# An antibody Fv against ribosome-binding factor A

A loop phenylalanine, just ahead of a β-strand, was the landmark of this site on ribosome-binding factor A from Gammaproteobacteria. In the starting complex, residues from all three heavy-chain CDRs gathered around it, while the light chain reached toward a nearby helix. Every structure and binding outcome described here was computed, and none was measured.

Target sequence: MPREFLRFQRVSRQLQRELAEIIQRDLRDPDVGFVTVSDVEVTKDLAVAKVFVSVLTTQEAEDKQSSVAALNRASNYIHGIVSKRMRMRMVPELRFFLDESIEQGIKMDALLKATNPDNEK

Starting Fv: VH: QITLKESGPTLVKPTQTLTLTCTFSGFSLSTARVAVSWIRQPPGKALEWLALIMYDGPVLNNPSLKSRLTVTKDTSKNQVVLTMTNMDPVDTATYYCARLAYDVAFDYWGQGTLVTVSS VL: DIQMTQSPSSLSTSVGDRVTITCRASQLNVKLLAWYQQKPGKAPKLLIYEASTLQSGVASRFSGSGSGTDFTFTISSLQPEDVATYFCQQGLLVPLTFGQGTKLEIK

This is the structural model for those sequences.
């Protein structure tokens, strides 16, 4: 087992826990809304942490992109807090994305049915 | 210690407006990213989510009941108020307030108050 | 709306038995899933959140698993105090929705 792989996994799990707490306790921007950290993926060069979030909204008034934009506006602030908590100067740059795994699955299923009529489930 | 408690009338006549107050302690909507939610349970039936109000002020309502519900808050008193118009006997239920945590689970519940809608 | 369908609707089994309850979501990949215990006349109690994470203070005989649309709740060894109704709840989309419940009894 490479030592870098084990350290990478531990950092990613700890980062997810710290980000969830920071977003819960330290952000007061009303545009953030009610968000949950779904997953954290650190790039292979360890330069960027991709933070995937889900946003609780009504289907009729959904504005999930506003919450993601607010998180990205706050990314340097959040980075500063997490760096102090993890005692690591090399915390990756934080970039926030909407968790689209359900929406992507729905889009892919629809696309496959449209381009392959015999693939009907 | 986190607690929530529902208060309000236990008997309401059809067409009247129900007003319930949730008083909570051990947390504040102004200092944590949590929500207080109203949930009801008719006798012997499934729970039905009604609405929630977040620490930053937005209200989310069950779309099927949106025209009947108003949720407000008083952060200085740690209170959330549900108003539900045009009550009907089918609205007879135990009404709960509960805290919605950031993992979108209700980690603390009030004891509930049974509201009976009857002539 | 995401509909949550539980199976079975009721279950009667013996102390010490393994209990399995399933919850199926009508839409794909609901990771934000919670399990609750409710005893008669009482408010629900959160047991499991995020499909598999045990709430603090909850006995280790309770567990959850699953992904996508299919989720499982397990009691590894049924105890007399576990007589209750159990239900799931999705937290992905408004309206938040609950399963219809599974009534668990001891023979």
């Amino acid at each position: 087992m490479p030592r870098e792989f084990l350290r990478f996994q531990r950092v990613s799990r700890q980062l997810q826990r710290e980000l969830a707490e920071i977003i819960q306790r330290d952000l007061r921007d009303p545009d953030v809304g009610f968000v949950t950290v779904s997953d954290v993926e650190v790039t292979k060069d360890l330069a960027v942490a991709k933070v995937f979030v889900s946003v609780l909204t009504t289907q009729e008034a959904e504005d999930k992109q506003s919450s993601v934009a607010a998180l990205n506006r706050a990314s340097n602030y959040i980075h500063g807090i997490v760096s102090k908590r993890m005692r690591m100067r090399m915390v990756p740059e934080l970039r926030f994305f909407l968790d689209e795994s359900i929406e992507q699955g729905i889009k892919m299923d629809a696309l496959l049915k449209a381009t392959n009529p015999d693939n009907e489930k | 210690q986190i607690t929530l408690k529902e208060s309000g009338p236990t008997l309401v006549k059809p067409t009247q407006t129900l007003t319930l107050t949730c008083t909570f302690s051990g947390f504040s909507l102004s200092t944590a990213r949590v929500a207080v939610s109203w949930i009801r349970q008719p006798p012997g039936k499934a729970l039905e989510w009604l609405a929630l109000i977040m620490y930053d002020g937005p209200v989310l309502n069950n779309p099927s009941l949106k025209s009947r519900l108003t949720v407000t808050k008083d952060t200085s008193k740690n209170q959330v108020v549900l108003t539900m118009t045009n009550m009907d006997p089918v609205d007879t239920a135990t009404y709960y307030c509960a805290r919605l945590a950031y993992d979108v689970a209700f980690d603390y519940w009030g004891q509930g108050t049974l509201v009976t809608v009857s002539s | 709306d995401i509909q949550m369908t539980q199976s079975p609707s009721s279950l009667s089994t013996s102390v010490g038995d393994r209990v399995t309850i399933t919850c199926r979501a009508s839409q794909l990949n609901v990771k934000l899933l919670a399990w609750y215990q409710q005893k008669p006349g009482k408010a629900p109690k959160l047991l499991i959140y995020e499909a598999s994470t045990l709430q603090s203070g909850v006995a280790s005989r309770f567990s959850g698993s699953g992904s996508g649309t299919d989720f499982t709740f397990t009691i590894s060894s049924l105890q007399p105090e576990d007589v209750a109704t159990y239900f799931c709840q999705q937290g992905l989309l408004v309206p938040l929705t609950f399963g219809q419940g599974t009534k668990l009894e001891i023979k």

Numbering is sequential along each chain, and the parent sequence means the best design at the time of a trial.

## CDR-H2 and the pocket around target Phe34

The first trial combined heavy-chain tyrosine 55 to tryptophan, heavy-chain valine 59 to isoleucine and light-chain leucine 92 to asparagine. Predicted binding was stronger, and this became the parent sequence. Trp55 only grazed the target loop around Pro30 and Gly33, Ile59 made no steady contact, and Asn92 lay against target Ile102 as the leucine had. Other contacts were both gained and lost, so no single mutation could take the credit.

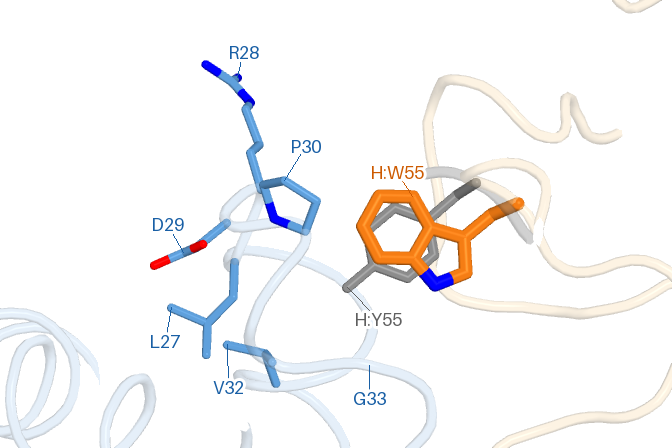
Heavy-chain tyrosine 55 to tryptophan near target Asp29, Pro30 and Gly33, with the old side chain gray, the new one orange and target residues blue. Throughout, dashed lines are the polar contacts of just the one model drawn; some don't hold up in repeat predictions, and the text doesn't count them.

Heavy-chain leucine 100 to phenylalanine left predicted binding about the same and was not kept. The ring preserved the contact with target Phe34 and reached Leu56, but heavy-chain Val104 lost its hold on that same leucine, so gains and losses may have cancelled.

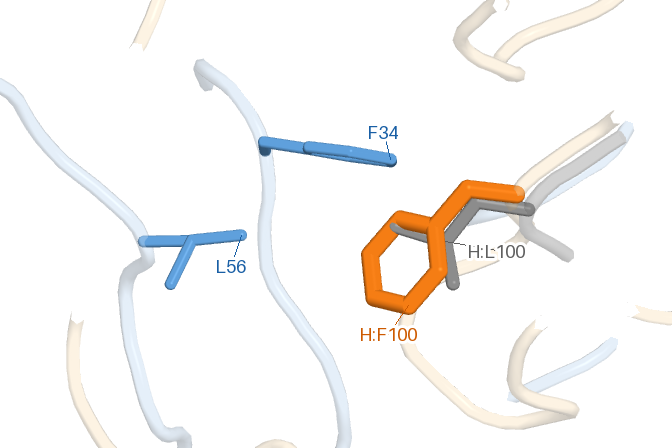
Heavy-chain leucine 100 to phenylalanine beside target Phe34 and Leu56.

## CDR-L1, CDR-H3 and the target helices

With light-chain asparagine 29 to aspartate, the Fv was expected to be a far weaker binder. Asn29 had rested on target Ser101 and Ile102 and hydrogen-bonded to the Ser101 backbone, whereas the variant could not be placed reliably. Aspartate adds a charge and lacks the amide's hydrogen-bond donor, either of which could have mattered.

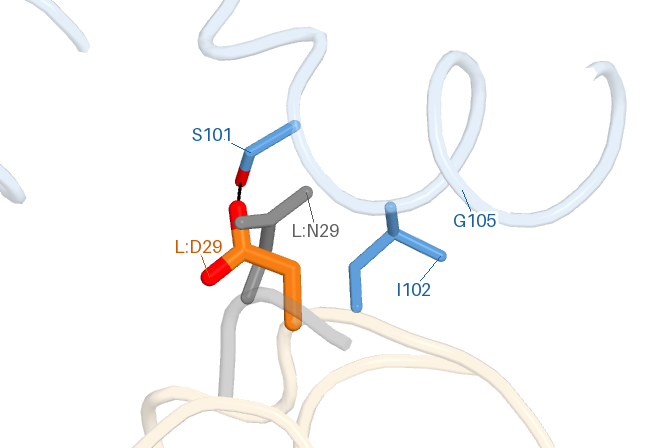
Light-chain asparagine 29 to aspartate with target Ser101, Ile102 and Gly105.

Heavy-chain tyrosine 102 to arginine, paired with light-chain leucine 28 to serine, was superior by the score, and both mutations were carried forward. Arg102 kept the packing on target Ala20 and Gln24, adding a salt bridge to Glu21 and a hydrogen bond from its backbone to Thr36. Ser28 largely withdrew from target Gly105. The charge pair was a plausible contributor, although the trial did not isolate it.

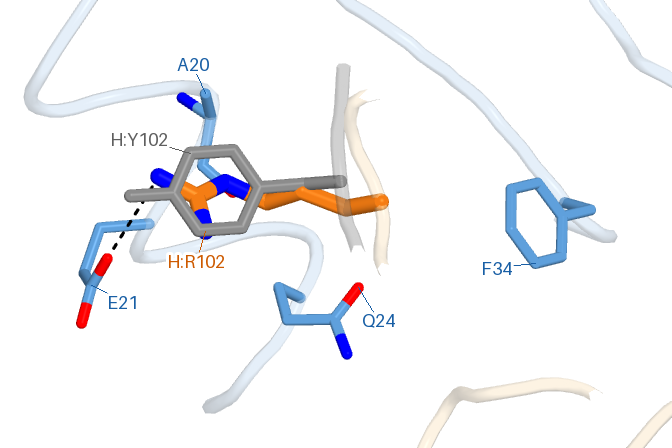
Heavy-chain tyrosine 102 to arginine among target Ala20, Glu21, Gln24 and Phe34.

Next came heavy-chain leucine 60 to threonine, heavy-chain alanine 101 to tryptophan and light-chain asparagine 29 to leucine. The predicted effect was strongly negative, and no dependable binding mode emerged. Leu60 had covered target Leu56, Thr57 and Thr58, Ala101 had sat at the edge of target Phe34, and Asn29 had supplied its hydrogen bond. Lost packing, crowding and lost polarity were all possible causes.

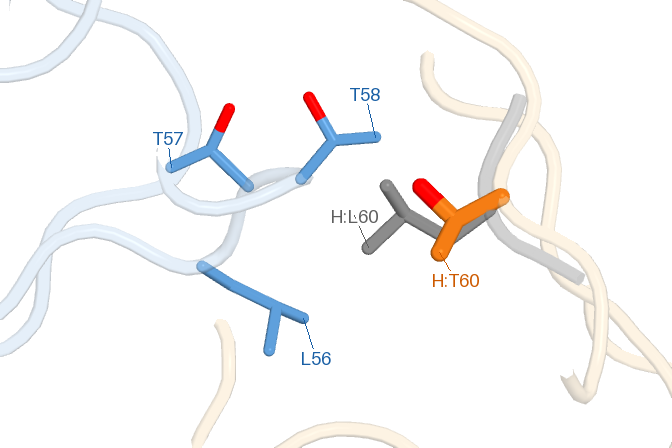
Heavy-chain leucine 60 to threonine, superimposed on the parent's pose, with target Leu56, Thr57 and Thr58.

## CDR-L3, CDR-H3 and the target strands

Light-chain glycine 91 to tyrosine was predicted to stabilize the complex and joined the parent sequence. Gly91 had skimmed target Leu56, and the tyrosine made no lasting target contact. Heavy-chain Arg102, however, gave up target Gln24 and its backbone hydrogen bond to Thr36, and settled against Phe34, Val35 and Thr36. The added bulk probably acted indirectly, by repositioning CDR-H3.

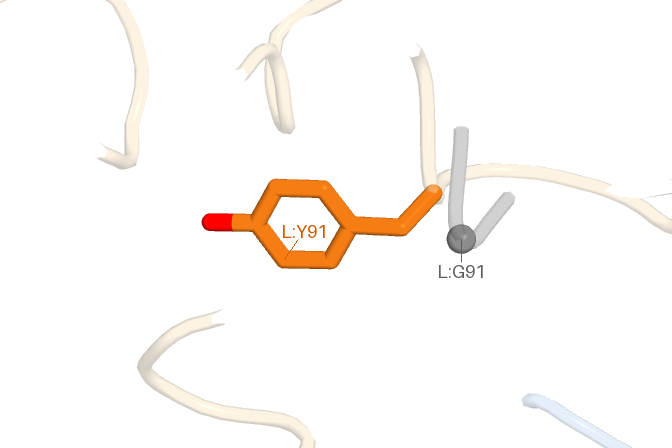
Light-chain glycine 91 to tyrosine, with no target residue near enough to draw.

A variant carrying heavy-chain arginine 102 to histidine, light-chain serine 28 to valine and light-chain tyrosine 49 to tryptophan was far inferior by the score. In the parent sequence, Arg102 now reached target Ser54 and Leu56 and hydrogen-bonded to the serine. His102 lost those contacts, though it formed hydrogen bonds to target Val35 and Thr36. Val28 met target Gly105, and position 49 stayed off the target, leaving histidine's shorter reach a reasonable suspect.

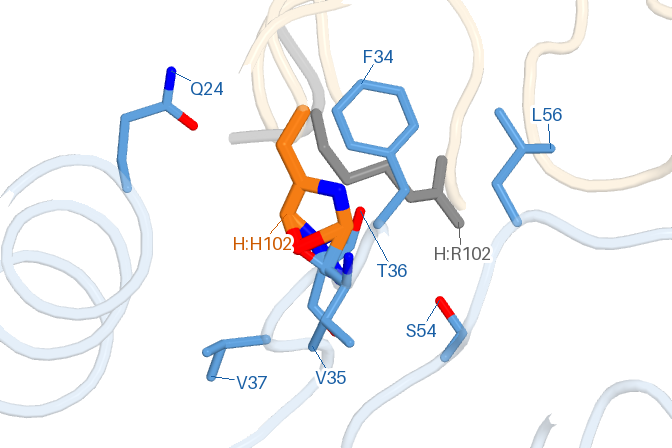
Heavy-chain arginine 102 to histidine with target Phe34, Val35, Thr36, Ser54 and Leu56.

## The heavy-chain and light-chain flanks

Heavy-chain arginine 33 to phenylalanine was tried with heavy-chain tryptophan 55 to leucine and light-chain glutamine 27 to phenylalanine. Predicted binding was much weaker. Arg33 had hydrogen-bonded to the target backbone at Ile23 and Gly33, which a phenyl ring cannot do, and Phe33 lay on target Leu27 and Arg28 instead. Leu55 lost the packing that Trp55 by then made on target Gly33 and Phe34. Light-chain Phe27 spread further along the target helix, apparently without compensating.

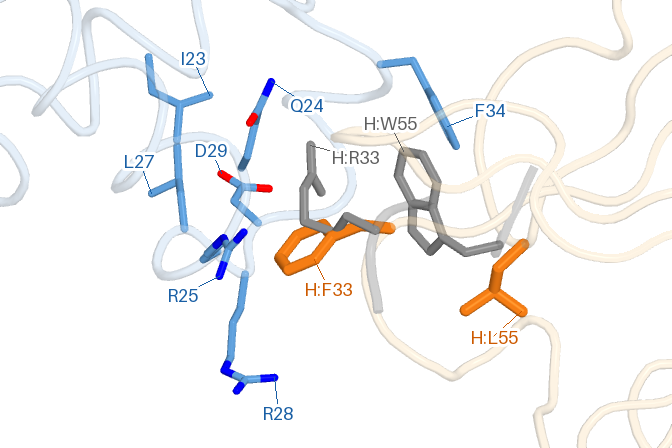
Heavy-chain arginine 33 to phenylalanine and tryptophan 55 to leucine near target Ile23, Gln24, Leu27, Arg28 and Phe34.

Three light-chain mutations, valine 30 to isoleucine, lysine 31 to valine and leucine 96 to isoleucine, were together predicted to destabilize the complex severely. Positions 30 and 96 had little target contact before or after. Lys31 had leaned on target Ser38 and formed a salt bridge with Asp99. Valine did neither, which was the likeliest explanation.

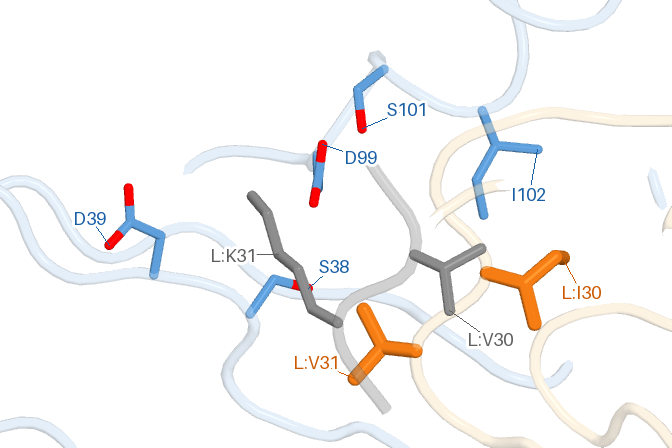
Light-chain lysine 31 to valine and valine 30 to isoleucine near target Ser38, Asp99 and Ile102.

For light-chain tyrosine 49 to threonine with light-chain asparagine 92 to phenylalanine, the predicted effect was negative. Phe92 kept target Ile102 and added Ser54 and Asp99, while light-chain Gln27 lost target Ile106. Framework position 49 had no steady target contact in either form. These contacts did not clearly explain the decline.

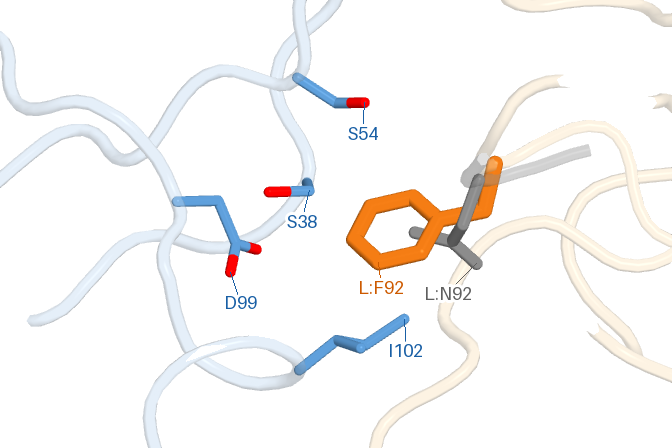
Light-chain asparagine 92 to phenylalanine with target Ser38, Ser54, Asp99 and Ile102.

Heavy-chain leucine 60 to proline plus light-chain glutamine 27 to tyrosine gave what was expected to be a much weaker binder. Leu60 had covered target Leu56 through Thr58, and Gln27 had rested on target Ile106, but the variant's placement was too uncertain to assign new contacts. Proline may have both removed packing and distorted CDR-H2, though the tyrosine could also have contributed.

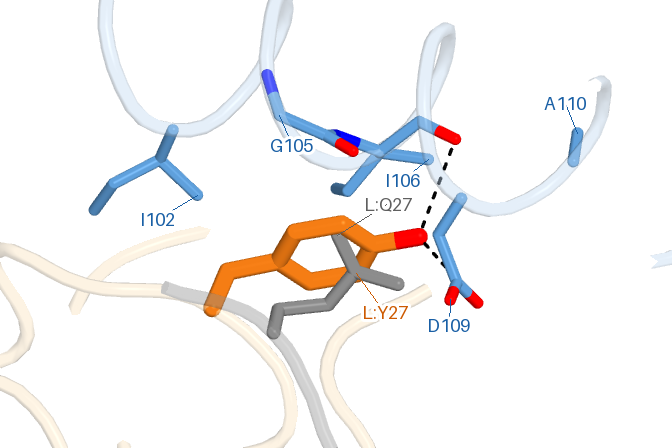
Light-chain glutamine 27 to tyrosine alongside target Ile102, Gly105, Ile106 and Asp109.

Heavy-chain valine 34 to alanine, on its own, was far inferior by the score. The valine had only brushed target Gln24 and Phe34. With alanine, however, heavy-chain Arg33 lost its hydrogen bonds to target Ile23 and Gln24, and heavy-chain Arg102 lifted off target Thr36. Val34 therefore seemed to brace the residues that did the binding.

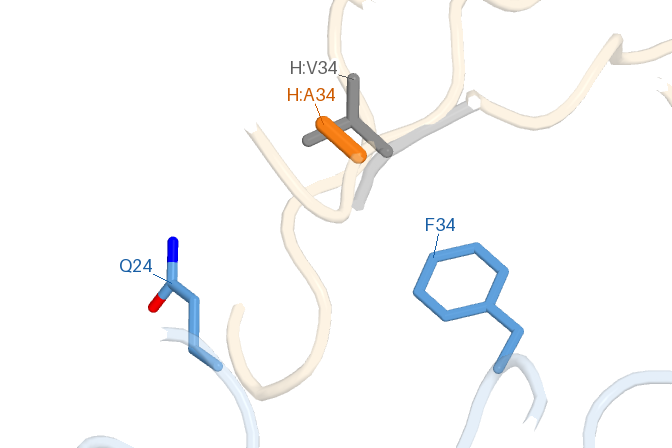
Heavy-chain valine 34 to alanine near target Gln24 and Phe34.

## CDR-H3 and the neighbouring loops

Heavy-chain arginine 102 to histidine was then tried alone, and predicted binding was far weaker. His102 retained target Phe34 and Thr36 but lost Val35, Ser54 and Leu56. This mutation was thus sufficient for a large predicted loss, consistent with a side chain too short to span both strands.

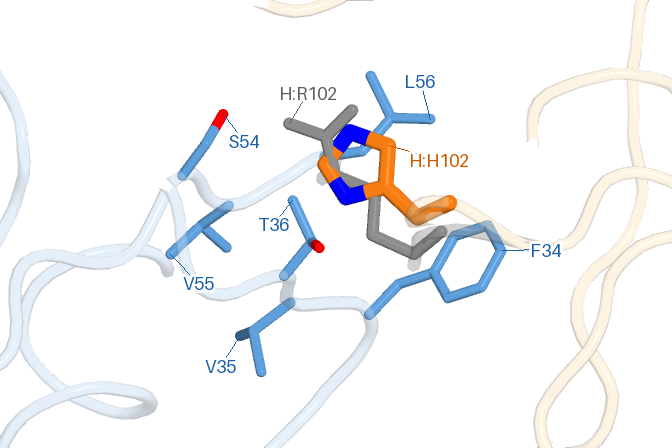
Heavy-chain arginine 102 to histidine beside target Phe34, Thr36, Ser54 and Leu56.

Combining heavy-chain isoleucine 59 to asparagine with heavy-chain arginine 102 to histidine also had a strongly negative predicted effect. Here His102 lay against target Gln24 and Val35 and hydrogen-bonded to the glutamine, again missing Ser54 and Leu56. Position 59 lost only a faint touch on target Thr58.

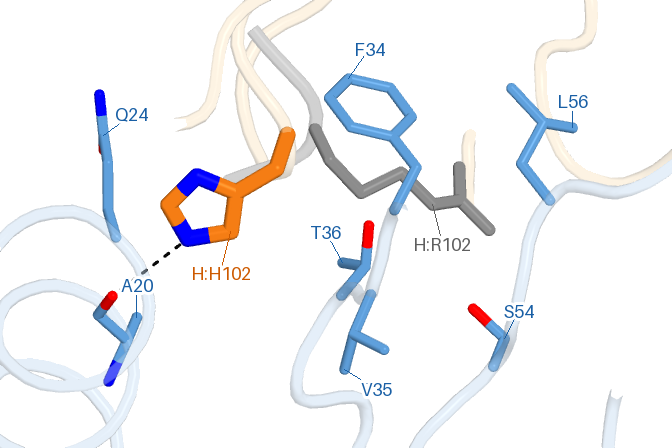
Heavy-chain arginine 102 to histidine among target Gln24, Val35, Ser54 and Leu56.

Light-chain glutamate 50 to asparagine was roughly neutral by the score, so the parent sequence stood. The glutamate had only skirted target Thr36 and Val37, and the asparagine made no steady contact, suggesting that little depended on this charge.

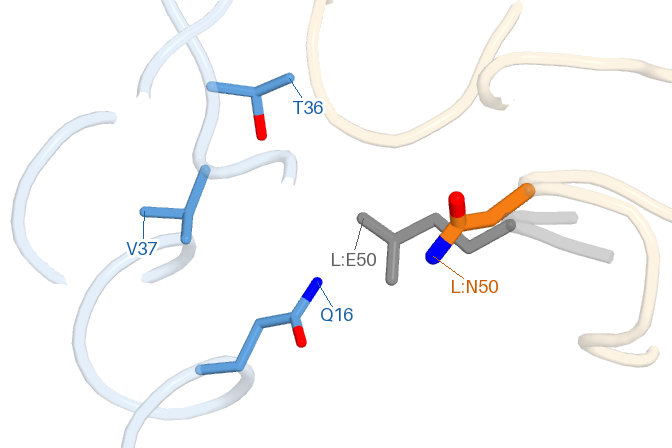
Light-chain glutamate 50 to asparagine near target Gln16, Thr36 and Val37.

Heavy-chain arginine 102 to tyrosine was predicted to stabilize the complex and was kept. Tyr102 preserved the packing on target Phe34, Val35, Thr36, Ser54 and Leu56, along with the hydrogen bond to Ser54, and added Val55. This restored the starting residue in a different setting, for it had originally faced target Ala20 and Gln24. With light-chain Tyr91 present, its ring apparently could lie across the strands while its hydroxyl reached the serine.

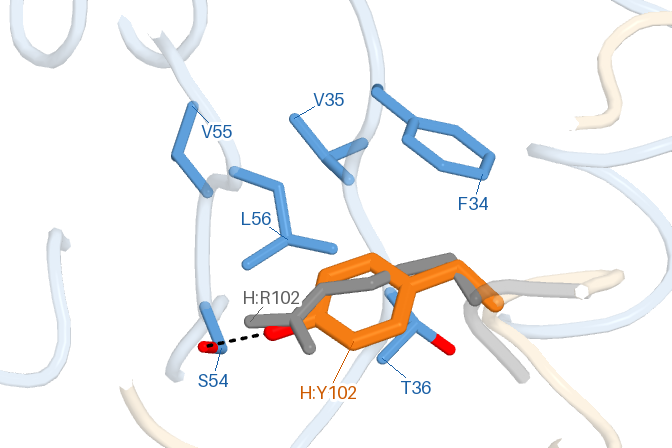
Heavy-chain arginine 102 to tyrosine with target Phe34, Val35, Thr36, Ser54, Val55 and Leu56.

## The whole interface

That last variant was the best overall and was expected to be a far stronger binder than the start. It differed by heavy-chain Trp55 and Ile59 and light-chain Ser28, Tyr91 and Asn92, and its interface was predicted with confidence.

Final Fv: VH: QITLKESGPTLVKPTQTLTLTCTFSGFSLSTARVAVSWIRQPPGKALEWLALIMWDGPILNNPSLKSRLTVTKDTSKNQVVLTMTNMDPVDTATYYCARLAYDVAFDYWGQGTLVTVSS VL: DIQMTQSPSSLSTSVGDRVTITCRASQSNVKLLAWYQQKPGKAPKLLIYEASTLQSGVASRFSGSGSGTDFTFTISSLQPEDVATYFCQQYNLVPLTFGQGTKLEIK

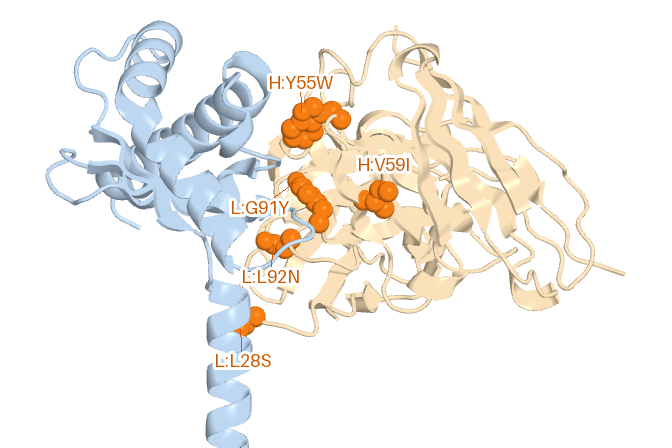
The final complex, with the target pale blue, the Fv pale orange and side chains that differ from the start as orange spheres.

The predictions favored a hydrophobic enclosure for target Phe34 and Leu56, built from heavy-chain Ala35, Met54, Trp55, Leu60, Leu100 and Tyr102. Heavy-chain position 102 needed length and a polar tip to reach target Ser54, with tyrosine preferred over arginine once light-chain Tyr91 was in place. Around this core they favored polar anchors: heavy-chain Arg33 on the backbone of target Gly33, the light-chain Asn29 amide on the backbone of target Ser101, and positively charged light-chain Lys31 opposite target Asp99. The evidence for Arg33, Trp55, Leu60 and Lys31 came only from combined mutations.

The clearest things to avoid were histidine at heavy-chain 102, aspartate at light-chain 29 and alanine at heavy-chain 34, each predicted to weaken binding greatly on its own. Extra aromatic contact did not reliably help, whereas the predictions did favor enough bulk at heavy-chain 34 and light-chain 91, which appeared to support the binding loops from behind.